The target was a DUF1104 domain-containing protein from Campylobacterales, possibly a single domain of it: MKIIIAFLLACTISFAKTDYSEMSTQELIAIMGYVKKSEENKFNNELRSRIPTMNEKEKKEYLKNKKKQNK

The starting antibody Fv, with its heavy (HC) and light (LC) chains each numbered sequentially, was: VH: QVQLVQSGAEVKKPGASVKVSCKASGYTFTDNYIHWVRQAPGQGLEWMGYIDPDSGDTSYHQNFKDRVTMTRDTSISTAYMELSRLRSDDTAVYYCARSYGNRVAPFLFDIWGQGTTVTVSS VL: DIVMSQSPSSLSASVGDRVTITCKSSQSLLNSEWDLEMLAWYQQKPGKSPKLLIYWAEILHSGVPDRFSGSGSGTDFTLTISSLQPEDFATYYCQQVYSGATFGQGTKLEIK

Predicted starting complex, target first:
């Protein structure tokens, strides 16, 4: 996917004063590991609130990105 | 809007069986597990087991697996819990509860039935 | 089975008080694959069914007032009510959701 970098840049630009509750679950998953340290608690709270309602594709991508963060 | 409505109170003698119903409305019945939790008078909450309404598959807590049967009828969005060989210490309120999610959160219960009092006395 | 222990078993408090209830598990509730603490809190009023308050140890369920908060990790967890309201007098249960469902014995919060 050649647009992941462009998506991440768009997400980081929009995160100055961003309300994560307005982002889709897919958008939140795409920026795992790229959120500013000062925003991590707000981001993680929102992302974790989405976990019970993730579809199978979102669950897979979450776990994939979580493994990347742990490296 | 989303609710679970249970059958009415039951009085039973030791050795009998009881079957409690739990009718779901306001959501797609087969999307979420239905759990059964009981509470003896003045006591805490005790998880008994669940049924997957889609497949009919069940999982029972070890303390109940010899006496409990959980079933469902998807045509009327209703789950059932039957407890056999009743004893006086089975006197409790029996709740059904819906799981909030099924893969990561199969044991988070966001919607509960109103409870069914089962009294076992000679 | 995972054992869940709550303390205190009961307490008396006044409207406006800050209240803390603790819950300990016999083993870690961290799901390292998901990076989640597999712990929930429920409120139950007399004659009523339980209500989910908090899941993943710290996430407020929809409609729960922000005076409720949860914290903790591993084996030690805390429910805090920052300023008690009349409707908060109830019994509170923690629940592990790591392997099956096991509830703590409950903490009864009464009017002083």
């Amino acid at each position: 996917m050649k647009i992941i970098i462009a998506f991440l840049l768009a997400c980081t630009i929009s995160f100055a004063k961003t309300d994560y509750s307005e982002m889709s679950t897919q958008e939140l998953i795409a920026i795992m590991g790229y959120v500013k340290k000062s925003e991590e608690n707000k981001f993680n709270n929102e992302l974790r609130s989405r976990i019970p309602t993730m579809n199978e594709k979102e669950k897979k991508e979450y776990l994939k990105n979580k493994k990347k963060q742990n490296k | 809007q989303v609710q679970l409505v249970q059958s009415g109170a039951e009085v039973k003698k030791p050795g009998a069986s009881v079957k409690v119903s739990c009718k779901a409305s306001g959501y797609t019945f087969t999307d979420n597990y239905i759990h059964w939790v009981r509470q003896a008078p003045g006591q805490g909450l005790e998880w008994m087991g669940y049924i997957d309404p889609d497949s009919g598959d069940t999982s029972y807590h070890q303390n109940f697996k010899d006496r409990v049967t959980m079933t469902r009828d998807t045509s009327i969005s209703t789950a059932y819990m039957e407890l056999s060989r009743l004893r006086s210490d089975d006197t409790a309120v029996y709740y059904c509860a819906r799981s909030y999610g099924n893969r990561v959160a199969p044991f988070l219960f966001d919607i509960w039935g109103q409870g069914t009092t089962v009294t076992v006395s000679s | 089975d995972i054992v869940m222990s709550q303390s205190p078993s009961s307490l008396s408090a006044s409207v406006g008080d800050r209240v803390t209830i603790t819950c300990k598990s016999s083993q870690s509730l961290l799901n390292s694959e998901w990076d989640l603490e597999m712990l929930a809190w429920y409120q139950q009023k007399p004659g009523k069914s339980p209500k989910l308050l908090i899941y993943w140890a710290e996430i407020l369920h929809s409609g729960v007032p922000d005076r409720f908060s949860g914290s903790g990790s591993g084996t030690d967890f805390t429910l805090t009510i920052s300023s008690l309201q009349p409707e908060d007098f109830a019994t509170y249960y923690c629940q592990q959701v790591y392997s099956g469902a096991t509830f703590g014995q409950g903490t009864k919060l009464e009017i002083k």

All structures and shifts in binding here were predicted by computer, not measured.

Round 1 put tyrosine in place of LC Glu33, in CDR-L1, and predicted affinity fell. The glutamate had rested against target Leu63. The tyrosine could not be placed reliably, so the structure offered no clear explanation, and the starting design remained the parent.

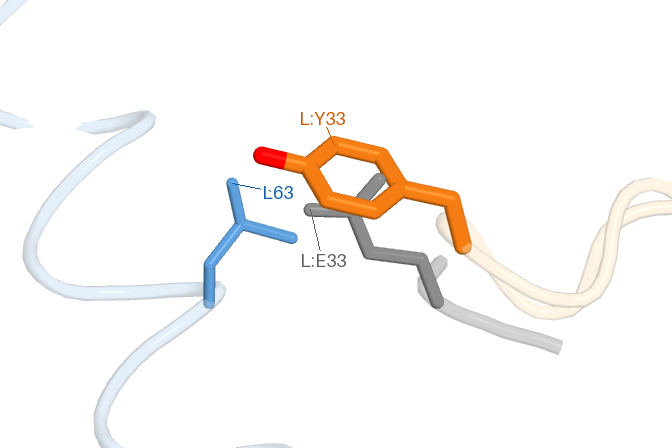
Tyrosine in place of LC Glu33 near target Leu63, with the old side chain gray, the new one orange and target residues blue. Each close-up shows one of several predicted models, with close polar atoms joined by dashes; the discussion ignores those that don't recur across predictions.

Round 2, phenylalanine in place of HC Gly101 in CDR-H3, was expected to reduce affinity and was dropped. The glycine had only grazed target Pro52, and the ring's position was uncertain. The loop may have needed glycine's small size or backbone freedom.

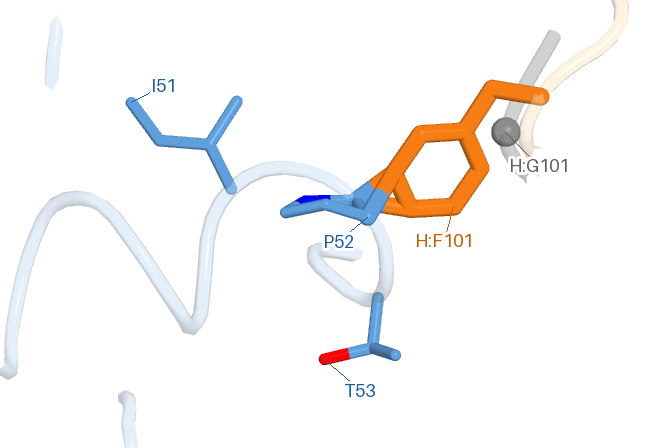
Phenylalanine in place of HC Gly101, with target Ile51, Pro52 and Thr53.

With glycine in place of HC Arg103 in round 3, predicted affinity rose. The arginine had made no lasting contact from this CDR-H3 position, whereas the glycine brushed target Lys59. Nearby, HC Ala105 lost its packing against target Pro52. The benefit plausibly came from removing a bulky positive side chain near a target lysine. This variant became the parent.

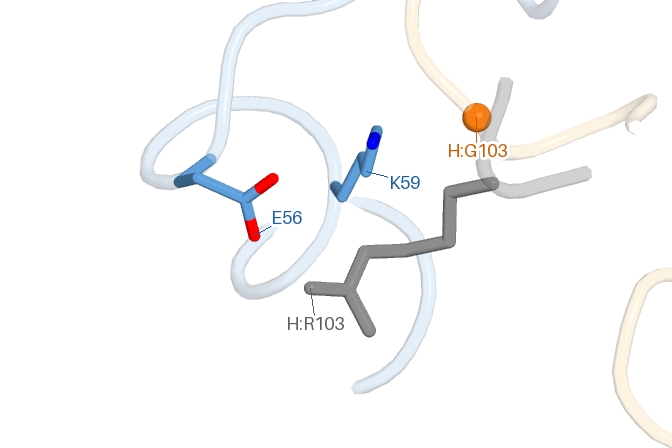
Glycine in place of HC Arg103, with target Glu56 and Lys59.

Round 4 tried glutamine in place of HC Gly103, which lowered predicted affinity. Both residues made only glancing contact with target Lys59, so the longer, neutral side chain apparently added bulk without finding a useful partner. Glycine stayed.

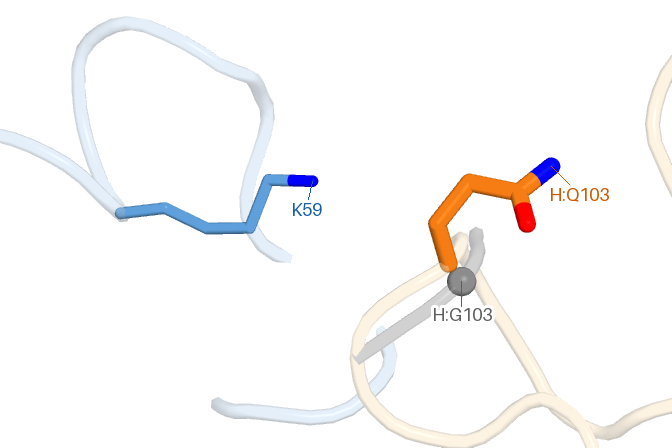
Glutamine in place of HC Gly103, beside target Lys59.

In round 5, isoleucine in place of LC Tyr55, a framework residue, was expected to reduce affinity. The tyrosine had hydrogen-bonded to the backbone of target Ser49 and lain against target Pro52, while isoleucine scarcely reached either. Also lost were a hydrogen bond from HC Asn102 to the target Met54 backbone and a salt bridge between LC Asp35 and target Arg48. A shorter side chain with no hydroxyl probably could not do the tyrosine's job, and the parent was retained.

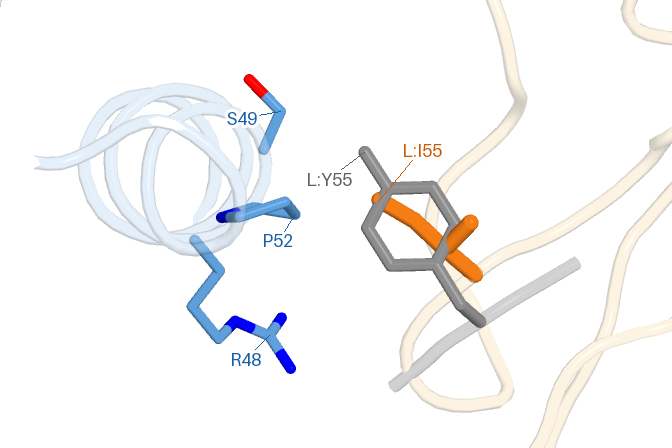
Isoleucine in place of LC Tyr55, with target Arg48, Ser49 and Pro52.

Round 6 introduced aspartate in place of HC Gly103, and predicted affinity rose. Where glycine had merely skimmed target Lys59, the aspartate formed a salt bridge with it, although it also sat near the like-charged target Glu56. Charge and size together seemed to explain the series: positive arginine and neutral glutamine both trailed glycine, while a short acid beat it. Asp103 was carried forward.

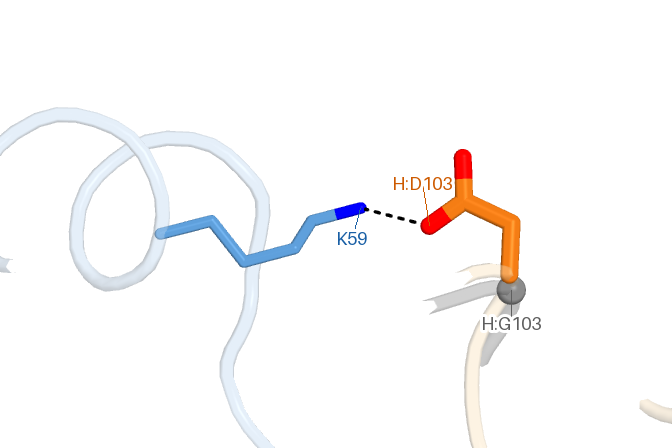
Aspartate in place of HC Gly103, beside target Lys59.

Predicted affinity fell sharply in round 7, with lysine in place of HC Asn102. This CDR-H3 asparagine had hydrogen-bonded to the backbone of target Ile51, Pro52 and Met54. It had also packed against that proline and shared a backbone-to-backbone hydrogen bond with it. Lysine held no stable contact, suggesting that a long, flexible amine could not stand in for the compact amide in this network. The mutation was discarded.

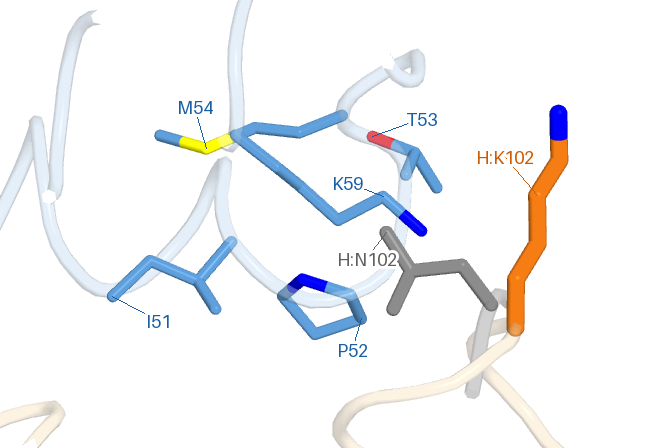
Lysine in place of HC Asn102, with target Ile51, Pro52, Thr53, Met54 and Lys59.

Round 8 returned to phenylalanine in place of HC Gly101, now alongside Asp103, and was expected to reduce affinity greatly. The ring packed against target Pro52, which glycine had hardly reached, and LC Trp56 gained contact with target Ile51. However, HC Asn102 lost its backbone-to-backbone bond with target Pro52 and its bond to target Met54, and LC Trp56 lost its hydrogen bond to the target Arg48 backbone. The extra packing apparently came at the cost of more valuable polar contacts, so glycine remained.

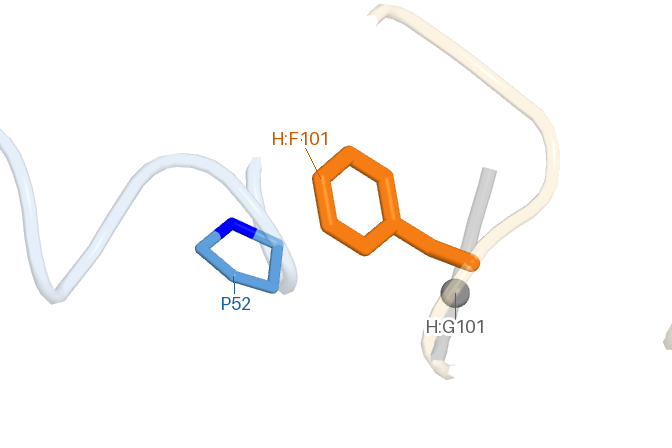
Phenylalanine in place of HC Gly101 near target Pro52, with the old binder overlaid on the new pose.

Methionine in place of LC Tyr55, in round 9, brought a steep fall in predicted affinity. It kept the packing against target Ser49 but gave up the hydrogen bond there and the contact with target Pro52. A backbone hydrogen bond from LC Asp35 to target Arg48 also disappeared. As with isoleucine, hydrophobicity alone seemed insufficient, and tyrosine was kept.

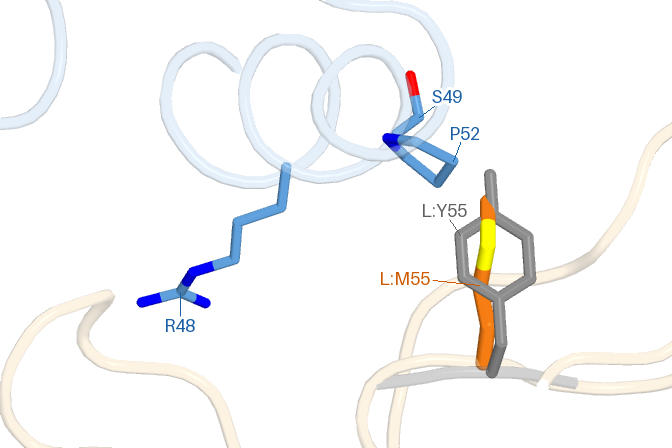
Methionine in place of LC Tyr55, with target Arg48, Ser49 and Pro52.

Round 10 put glutamate in place of HC Val104 in CDR-H3, and predicted affinity fell. Valine had packed against target Ile51 and Lys59. Glutamate kept the lysine contact and added a salt bridge to it, but no longer covered the isoleucine. Meanwhile, HC Asp103 lost both its own bridge to that lysine and its closeness to target Glu56. The design seemed to have sacrificed hydrophobic packing just to move a salt bridge, and the parent stood.

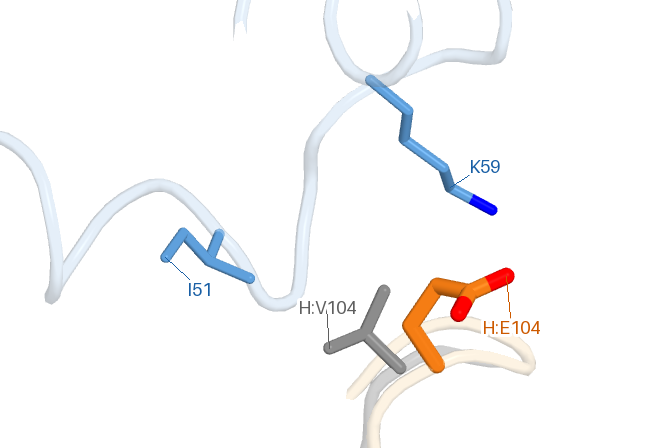
Glutamate in place of HC Val104, with target Ile51 and Lys59.

In round 11, phenylalanine in place of HC Asn102 was expected to reduce affinity substantially and was not kept. The asparagine's bonds to target Ile51, Pro52 and Met54 vanished, the ring found no consistent contact, and LC Asp35 lost its backbone hydrogen bond to target Arg48. A bulky nonpolar group was probably a poor match for this exposed stretch of backbone.

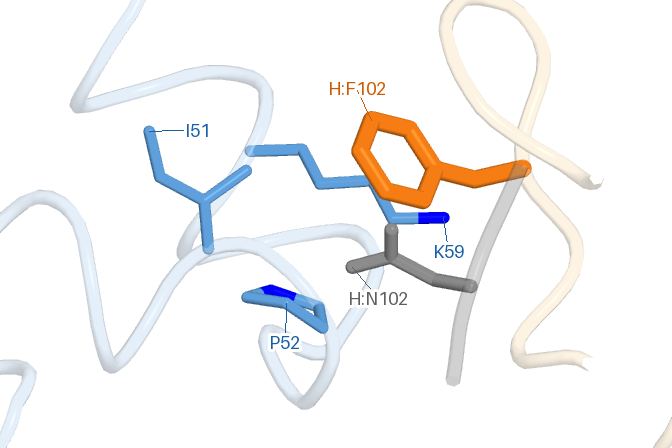
Phenylalanine in place of HC Asn102 near target Ile51, Pro52 and Lys59, with the old binder overlaid on the new pose.

Round 12, lysine in place of HC Pro106, was expected to enhance affinity. Neither residue engaged the target steadily, but neighboring CDR-H3 contacts shifted. HC Tyr100 gained packing against target Thr53, and HC Asn102 settled against target Lys59 while losing its hydrogen bonds to target Pro52 and Met54. Removing a rigid proline may have let the loop sit differently, though these mixed changes did not clearly explain the gain. This design became the parent.

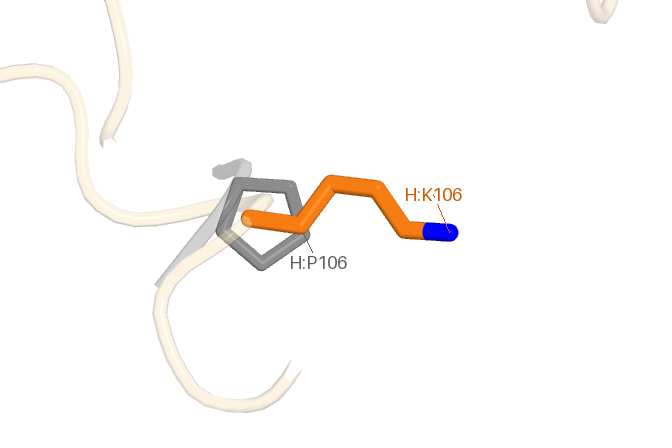
Lysine in place of HC Pro106, with no target residue near enough to draw.

Round 13 retested lysine in place of HC Asn102, and predicted affinity was essentially unchanged. In this parent, the asparagine bonded to the target Ile51 backbone and packed against target Pro52 and Lys59, whereas the new side chain only brushed Lys59. HC Tyr100 lost contact with target Thr53, but HC Asp103, again near target Glu56, recovered the salt bridge to Lys59 that the parent lacked. That compensation, with fewer hydrogen bonds left to lose, may explain the contrast with round 7. Asparagine stayed.

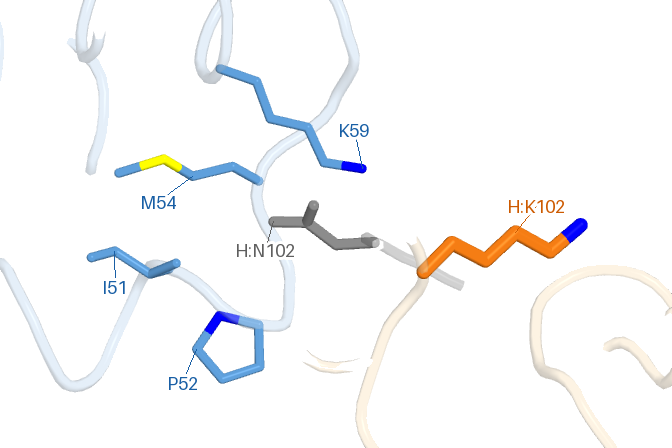
Lysine in place of HC Asn102, with target Ile51, Pro52, Met54 and Lys59.

With methionine in place of HC Leu108 in round 14, predicted affinity fell heavily. Either residue made only marginal contact with target Pro52 from this CDR-H3 position, and HC Asn102 lost its packing against target Lys59. Those contacts hardly accounted for so large a drop, although leucine may have helped support the loop. It was retained.

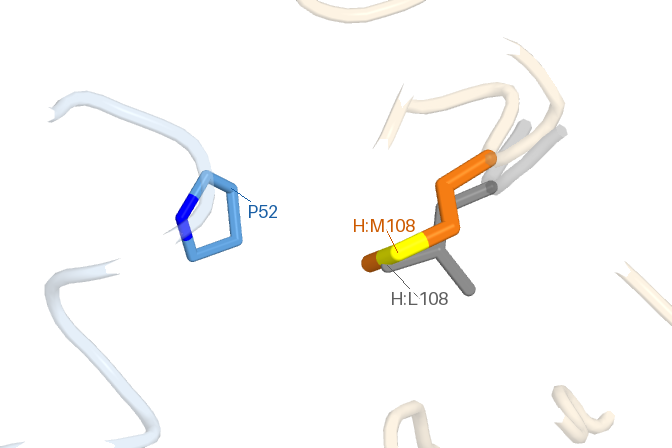
Methionine in place of HC Leu108, near target Pro52.

Round 15 tried proline in place of HC Asn102, which was expected to reduce affinity. Proline, which cannot donate a hydrogen bond, lost the link to the target Ile51 backbone and only grazed target Pro52 and Lys59. Packing was also lost between HC Tyr100 and target Thr53, and between LC Trp56 and target Pro52. HC Asp103 regained its bridge to target Lys59 and its proximity to target Glu56, but that apparently fell short of compensating.

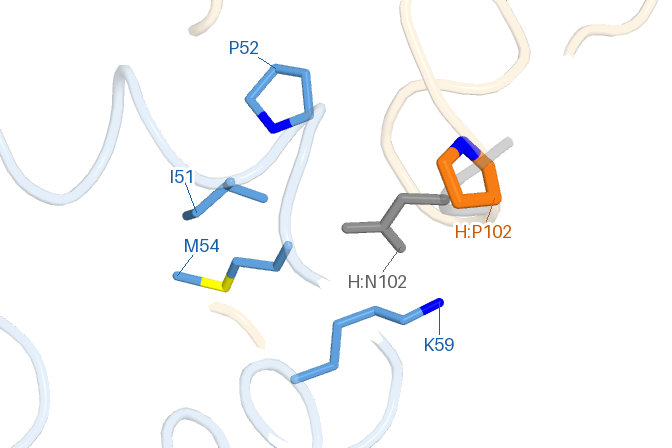
Proline in place of HC Asn102, with target Ile51, Pro52, Met54 and Lys59.

The best design overall came from round 12, with aspartate in place of HC Arg103 and lysine in place of HC Pro106. Its predicted affinity was far above the start's, and its interface was modelled with confidence.

Its sequence was: VH: QVQLVQSGAEVKKPGASVKVSCKASGYTFTDNYIHWVRQAPGQGLEWMGYIDPDSGDTSYHQNFKDRVTMTRDTSISTAYMELSRLRSDDTAVYYCARSYGNDVAKFLFDIWGQGTTVTVSS VL: DIVMSQSPSSLSASVGDRVTITCKSSQSLLNSEWDLEMLAWYQQKPGKSPKLLIYWAEILHSGVPDRFSGSGSGTDFTLTISSLQPEDFATYYCQQVYSGATFGQGTKLEIK

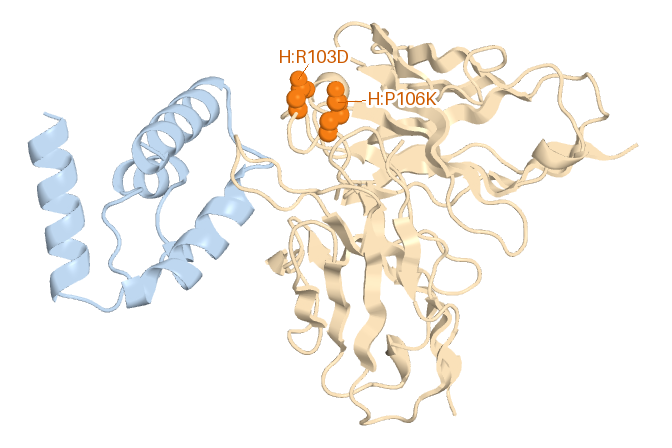
The final complex, with the target pale blue, the binder pale orange and the side chains that differ from the start as orange spheres.

Overall, the predictions favored a binder that covered target Ile51 and Pro52, hydrogen-bonded to the surrounding backbone and met nearby positive charges with acids. On the LC, Tyr55 supplied a ring and hydroxyl that neither isoleucine nor methionine could replace, and Glu33 was preferred to tyrosine. Other LC contacts went untested by mutation: Trp34 against target Ile51, Lys59, Tyr62 and Leu63; Asp35, Leu36, Trp56 and Glu58 around target Arg48, with Asp35 also bridging to target Lys66; and Ile59 against target Asn45 and Ser49.

On the HC, where Tyr100 and Ala105 lay against target Pro52, the predictions favored tiny glycine at 101, a compact amide at 102, a short acid at 103, hydrophobic valine at 104, lysine over proline at 106 and leucine at 108. Context mattered, since the best design lacked the Asp103 salt bridge and tolerated lysine at 102. The predictions argued against phenylalanine at HC 101 or 102, proline at 102, arginine or glutamine at 103, and a second acid at 104 competing for the same target lysine.